The target, a MarR family EPS-associated transcriptional regulator from Betaproteobacteria: MAYCVQSLNAGAALDSISAEETHLRVLRLIEVNPEMSQRELAEALGVSLGKTNYCLKALLDRGLIKVQNFRNSKNKAAYAYYLTPEGMRRKAGLTAGFLKRKIAEYQLLKREIELLKAEAGRMTDTET

The starting binder, a nanobody (VHH): EVQLVESGGGLVQAGGSLRLSCVASGISIDNFAFAWYRQPPGNERDWVATIVFNDIKYADSVKGRFTVSRDNAKNTLYLQMNSLEPEDTATYYCWDKEYQIWGQGTLVTVSS

In silico complex, binder last:
């Protein structure tokens, strides 16, 4: 189960779509919650700590995110993530792609609902 | 289970160098958040350095003298300590932030 790393490869359509959605979830999550630990991220994503770590490494290696250590009075060994300009562009591209797919799904579902409403209306008239 | 085992401590003269090792098992040293702490005799543990992925931050008191590195093949975290001073005398601990596991510590004594 490869939530992040294989998604950066455009060669596998179904795996690419599922992995790209996971990628978007990771980028969104760290953008909103930059100070989450890797364990907290794993919990939020519903995946193992090891897979979360592997995903974060892939994003770091591709220059999509950076990590910054810092120190505060409460947690001397603190760190945070932030998206790079490349990461923001990638997030925007993934968002656009998923929006396009969701719009297509909506149009198909909308058409199906219209057909069912018409059929239900005929059945209601028949029963009356 | 996650385990951390430190080694490499000992007696060293002021101005000398020493390299500490922290061998991890049950967790990969690669990419997870690890830290070095030290506990001077009779004092509380003090933070020394943190590594997360390739980002490393040092306490001001050791910056420029201490270097953190790791060897993924040996699943080992290192602390290279140069220009040692008597105030660096402490038990040094390796710590894993994700599971909050401590090693047993390794004693470093710096003589004047």
């Amino acid at each position: 189960m490869a939530y992040c790393v294989q998604s950066l490869n455009a060669g596998a359509a179904l795996d690419s779509i599922s992995a790209e959605e996971t990628h978007l979830r990771v980028l969104r999550l760290i953008e909103v919650n930059p100070e989450m630990s890797q364990r907290e991220l794993a919990e939020a994503l519903g995946v193992s700590l090891g897979k979360t770590n592997y995903c974060l490494k892939a994003l770091l290696d591709r220059g999509l995110i950076k990590v910054q250590n810092f120190r505060n009075s409460k947690n001397k060994a603190a760190y945070a993530y932030y998206l790079t300009p490349e990461g923001m562009r990638r997030k925007a591209g993934l968002t656009a792609g998923f929006l396009k797919r969701k719009i297509a799904e909506y149009q198909l579902l909308k058409r199906e609902i219209e057909l069912l409403k018409a059929e239900a209306g005929r059945m209601t008239d028949t029963e009356t | 289970e996650v385990q951390l085992v430190e080694s490499g401590g000992g007696l060293v003269q002021a101005g000398g160098s020493l390299r500490l090792s922290c061998v991890a098992s049950g967790i990969s040293i690669d990419n997870f958040a690890f830290a070095w702490y030290r506990q001077p005799p009779g004092n509380e543990r003090d933070w020394v350095a943190t590594i997360v992925f390739n980002d490393i931050k040092y306490a001001d008191s050791v910056k420029g003298r201490f270097t953190v590195s790791r060897d993924n093949a040996k699943n080992t975290l290192y602390l290279q300590m140069n220009s040692l001073e008597p105030e660096d005398t402490a038990t040094y601990y390796c710590w894993d932030k994700e599971y909050q596991i401590w090693g047993q510590g390794t004693l470093v004594t710096v003589s004047s």

The site combined helical target residues, including Gln38, Arg39 and Leu49 to Leu60, with strands carrying Val67, Asn69, Tyr79 and Tyr81 and a loop around Ala77. From the binder's CDR1, Phe32 lay against target Leu49 and Asn53, and Ala33 against Tyr79. CDR2 placed Val52 and Phe53 on a largely hydrophobic patch, while CDR3 reached target Gln38 and Arg39 through Glu98. Numbering is sequential along each chain and follows no antibody scheme. All structures and binding effects were computed rather than measured.

In the first step, the binder was changed by F32H/E98D, and predicted binding was greatly impaired. Binder Glu98 had hydrogen-bonded to the backbone of target Gln38 and Arg39 and to Tyr79. Aspartate keeps the charge but is one carbon shorter, so it may have fallen short of those partners, while histidine offers target Leu49 a more polar ring than phenylalanine. The variant could not be placed reliably, so neither explanation could be checked.

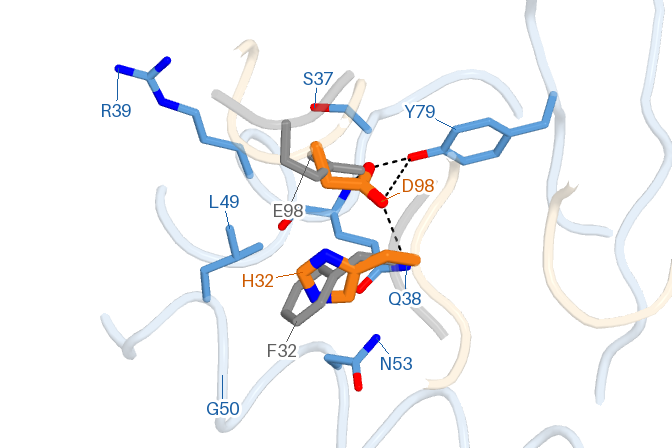
E98D and F32H near target Gln38, Arg39, Leu49 and Asn53, with old side chains in gray, new ones in orange and target residues in blue. Throughout, dashed lines are the polar contacts of just the one model drawn; the text counts only contacts that most of the models share.

Under D30Q/E98H, modelled affinity went down sharply from that of the starting design. Binder Asp30 had only grazed target Asn53, which makes the loss of the Glu98 carboxylate, a good acceptor for backbone NH groups, the likelier cause. The replacements were not tested separately, however, and no trustworthy structure emerged.

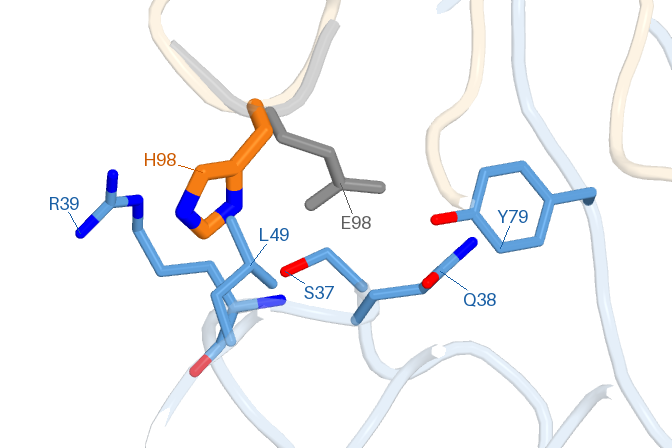
E98H laid onto the earlier design's pose, beside target Gln38, Arg39 and Tyr79.

The D55T/E98D variant was predicted to bind more weakly than the starting design, still the current lead. Binder Asp55 had touched target Val67 and hydrogen-bonded with Asn69, but where the new side chains would sit was uncertain. Every variant lacking Glu98 had lost ground, which suggested that both its reach and its charge mattered.

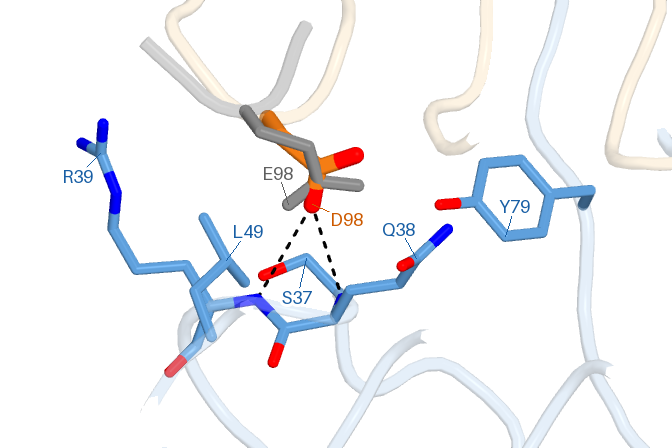
E98D with target Ser37, Gln38, Arg39 and Tyr79.

The next step changed the binder by K97R, and what followed was enhanced predicted binding. In CDR3, Lys97 had simply rested on target Tyr79. Arg97 kept that contact, touched Ser37 and hydrogen-bonded to the backbone of Glu35. Both side chains are positive, so the gain probably came from arginine's longer reach and broad, hydrogen-donating tip. Although contacts with target Lys57 and Lys76 slipped elsewhere, this variant became the current lead.

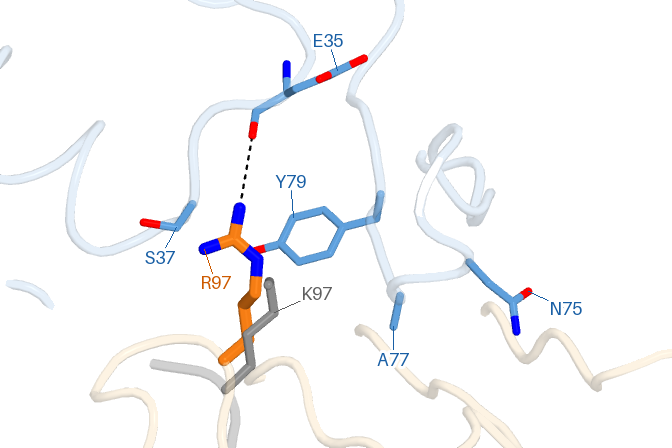
K97R among target Glu35, Ser37 and Tyr79.

Under D30S/V52L, computed affinity went down. Binder position 30 had no lasting contact as either residue. Leu52 kept valine's contacts with target Val67 and Tyr79, reached Tyr81 and bonded to Tyr79 through its own backbone. Its neighbour Phe53, however, lost target Gln38 and Tyr81, and binder Asp55 lost a hydrogen bond to the Asn69 backbone.

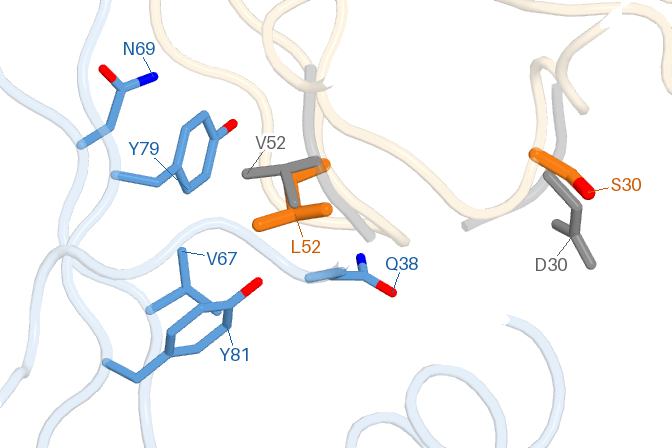
V52L and D30S, with target Val67, Asn69, Tyr79 and Tyr81.

Set against the current lead, V52L alone was also expected to bind more weakly. Again Leu52 gained target Tyr81 while binder Phe53 gave up Tyr81 and Gln38. In this setting, the larger leucine seemed to compete with its neighbour for the same surface. An added contact has to be weighed against those it displaces.

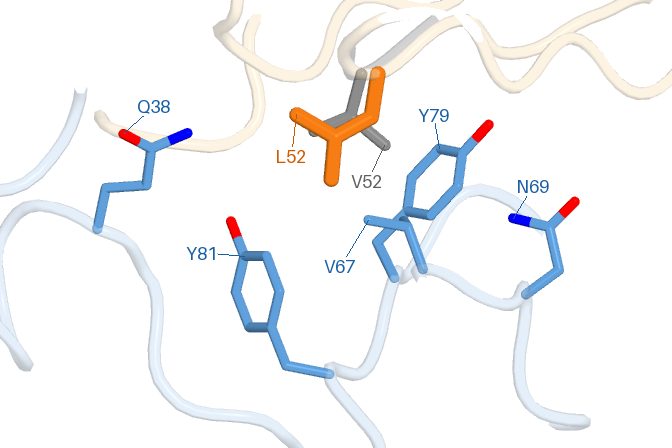
V52L beside target Gln38, Val67, Tyr79 and Tyr81.

The binder was then changed by V52I/F53L, with severe impairment of predicted binding. Binder Phe53 had spread across target Gln38, Leu56, Lys57, Leu60, Val67 and Tyr81. Leucine is hydrophobic too, but may be too small to cover that surface as a flat ring does. With no dependable placement for the variant, Ile52's share of the loss remained unknown.

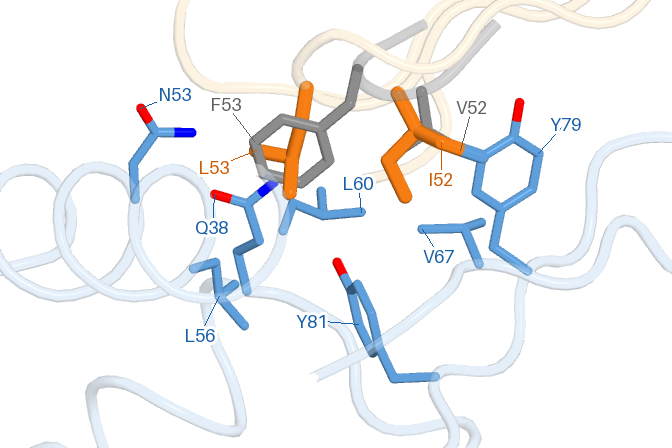
F53L and V52I, with target Leu56, Leu60, Val67 and Tyr81.

Under F32S/Y99F, expected affinity fell. Binder Phe32 had covered target Gln38, Leu49 and Asn53, whereas the small, polar serine only brushed Gln38 and Asn53. In CDR3, Phe99 kept tyrosine's contact with target Arg39 but not with Leu49. Both replacements thus withdrew from the same hydrophobic side chain, and a new salt bridge from binder Asp30 to target Lys57 apparently could not compensate.

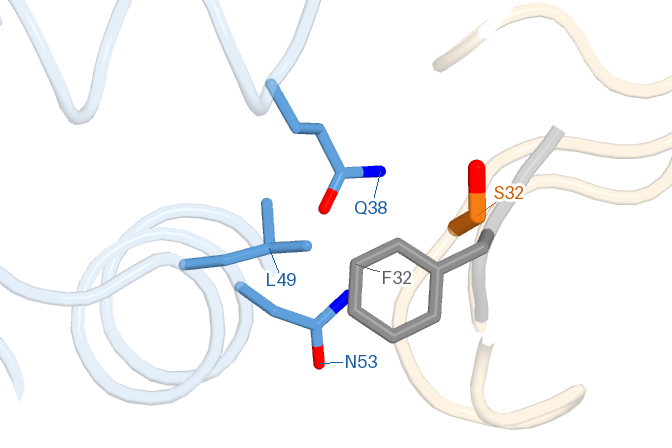
F32S facing target Gln38, Leu49 and Asn53.

The A33N/V52L variant was predicted to bind far more tightly than the current lead. Binder Ala33 had merely touched target Tyr79. Asn33 kept that contact and hydrogen-bonded to the backbone of Ala77 and Tyr79, a job suited to a short amide that can both donate and accept. Leu52 again extended to target Tyr81.

Because V52L alone had been harmful in the same background, the gain pointed to Asn33, either by itself or in cooperation with leucine. Asn33 was never tried with Val52. Both replacements joined Arg97 in the current lead.

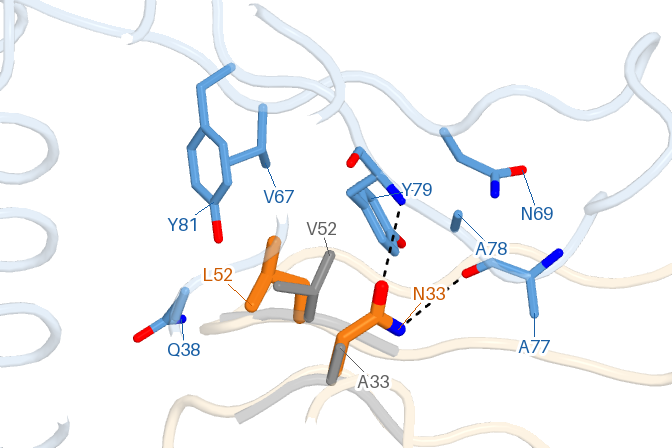
A33N and V52L, with target Val67, Ala77, Tyr79 and Tyr81.

Changing this new lead by T50L/D55L greatly impaired modelled binding. In its CDR2, Thr50 had hydrogen-bonded to the backbone of target Ala77, and Asp55 had come to bond with Tyr79. Leu50 lay against target Ala78 and Tyr79, and Leu55 against Val67, but those hydrogen bonds were gone. This part of the site seemed to need polar partners as well as nonpolar cover.

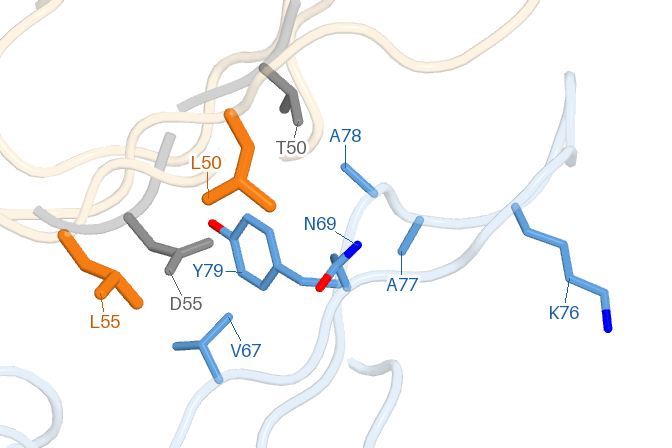
T50L and D55L near target Val67, Ala77, Ala78 and Tyr79.

Under F32Y, predicted affinity held about steady. Binder Tyr32 met target Gln38, Leu49 and Asn53 just as phenylalanine had, and its hydroxyl added no hydrogen bond to the target. A salt bridge between framework Asp60 and target Arg71 disappeared at no evident cost, suggesting that it was dispensable. The current lead kept Phe32.

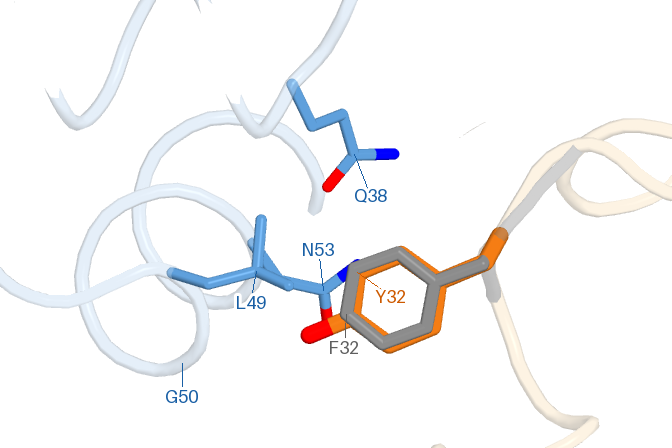
F32Y against target Gln38, Leu49 and Asn53.

The L52I/F53I variant was computed to bind far more weakly than the current lead. Together, binder Leu52 and Phe53 had covered the patch running from target Leu56 and Leu60 to Val67 and Tyr81. Isoleucine branches close to the backbone and has no ring, so it may have fitted poorly despite being hydrophobic. As with the earlier change to this pair, no convincing bound arrangement was found.

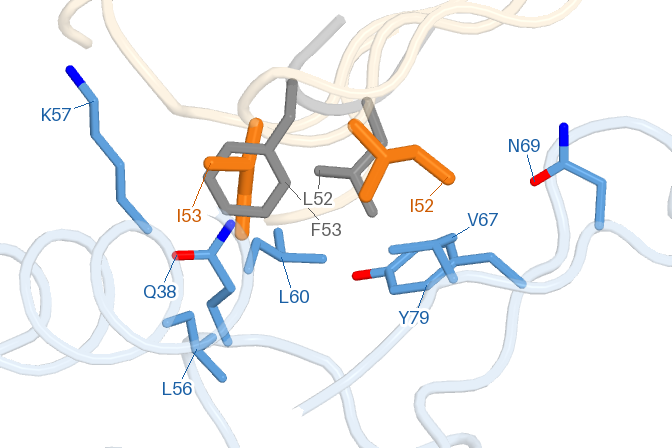
F53I and L52I, with target Leu56, Lys57, Leu60, Val67 and Tyr79.

The binder was next changed by F32Q/D55Y, and a large predicted loss of binding followed. Glutamine removed the ring that had covered target Leu49, while tyrosine put a bulky group where the compact Asp55 had bonded to target Tyr79. Either could have been damaging, but the modelled complex was too uncertain to tell which.

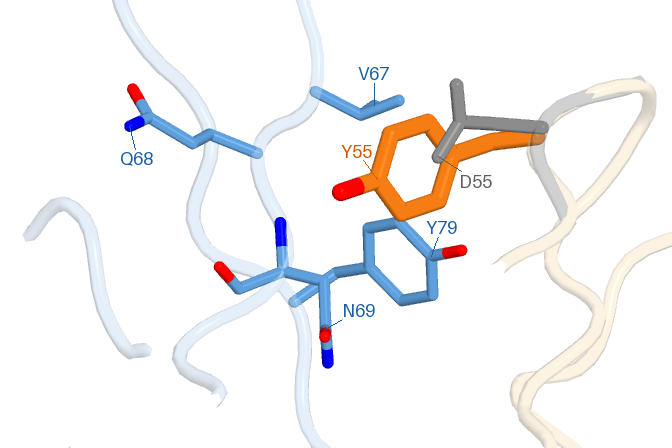
D55Y overlaid on the earlier design's pose, near target Val67, Asn69 and Tyr79.

Under N33R, computed affinity dropped steeply. Binder Arg33 still touched target Tyr79 and bonded to the Ala77 backbone, and it even gained a bond to Asn69. It lost the bond to the Tyr79 backbone, however, and framework Trp47 came away from target Arg71 and Ala77. Arginine, useful at position 97, was probably too long for a space that asparagine fitted closely.

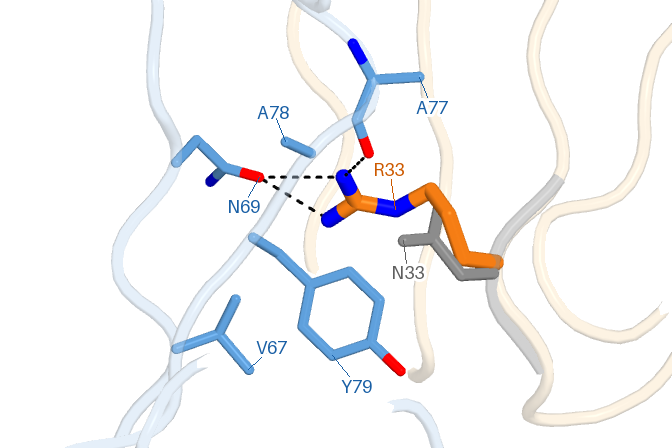
N33R beside target Asn69, Ala77 and Tyr79.

Compared with the current lead, the F32L/D55E variant was expected to bind more weakly. Binder Leu32 held on to target Gln38 and Leu49 but no longer reached Asn53. Glu55 kept its backbone hydrogen bond to target Tyr79 but lost the one made by aspartate's side chain. Each replacement preserved the general chemistry while altering the geometry, and either may have contributed.

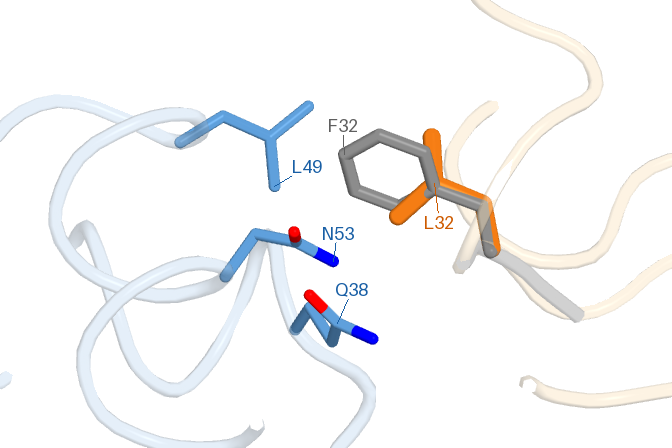
F32L with target Gln38, Leu49 and Asn53.

When the binder was changed by N33F/I51Y, predicted binding suffered badly. A phenylalanine side chain cannot make the hydrogen bonds that Asn33 had formed with the target backbone. In CDR2, Ile51 had scarcely met target Tyr79, though a tyrosine there might have disturbed the binder's own packing. The variant had no reliable structure against which to test these ideas.

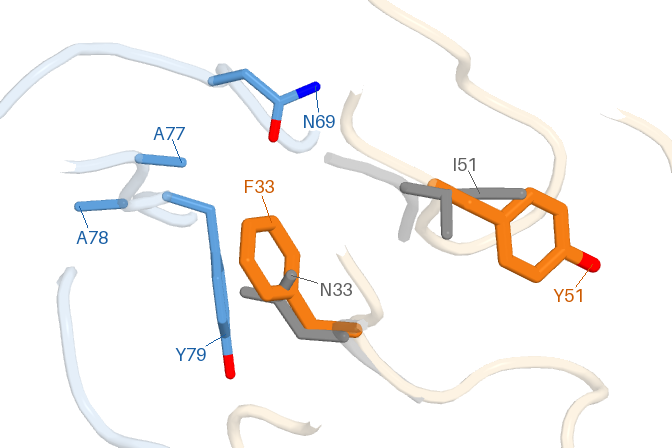
N33F and I51Y near target Asn69, Ala77 and Tyr79.

Under N33F/K57H, modelled affinity went down by a wide margin. Binder Phe33 rested on target Ala77 and Tyr79 without bonding to their backbone, and nearby Thr50 lost its hold on Ala77. In CDR2, His57 kept lysine's contact with target Asn69 and added a hydrogen bond to it. The contacts therefore made position 33 the likelier source of the loss, although N33F was never tested alone.

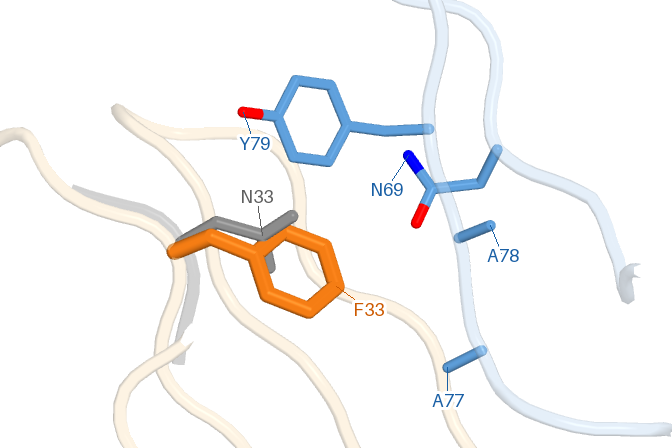
N33F facing target Ala77, Ala78 and Tyr79.

The best design overall carried A33N/V52L/K97R. Its interface was modelled with confidence, and it was predicted to bind far better than the starting nanobody.

Its sequence: EVQLVESGGGLVQAGGSLRLSCVASGISIDNFNFAWYRQPPGNERDWVATILFNDIKYADSVKGRFTVSRDNAKNTLYLQMNSLEPEDTATYYCWDREYQIWGQGTLVTVSS

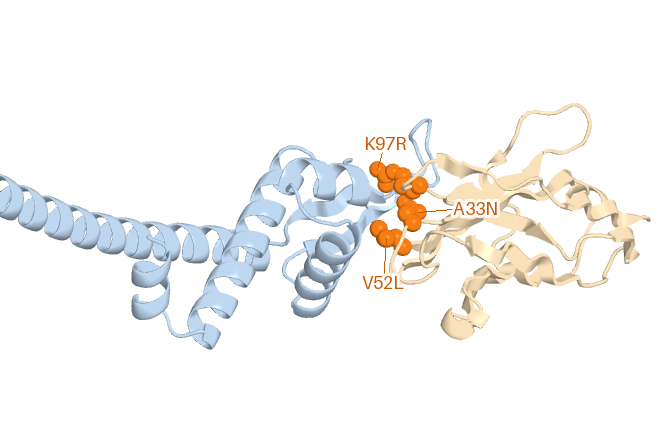
The whole final complex, with the target in pale blue, the binder in pale orange and the side chains of A33N, V52L and K97R as orange spheres.

Taken together, the predictions favored a binder that hydrogen-bonds to this target's exposed backbone with side chains of suitable length. The clearest cases were asparagine at binder position 33, facing target Ala77 and Tyr79, and arginine at 97, reaching Glu35. Binder Glu98 at target Gln38 and Arg39, Thr50 at Ala77 and Asp55 at Tyr79 also appeared worth keeping, though each was only replaced alongside another residue.

Around these polar contacts, the predictions favored aromatic rings: phenylalanine or tyrosine at binder position 32 over target Leu49 and Asn53, and phenylalanine at 53 over Leu56, Leu60 and Val67. Leucine at binder position 52 belonged to an improved design only together with Asn33. The predictions argued against bulky residues at 33, and against combinations that removed the ring at 32 or 53, made 50 and 55 hydrophobic, or changed the length of the acid at 55 or 98.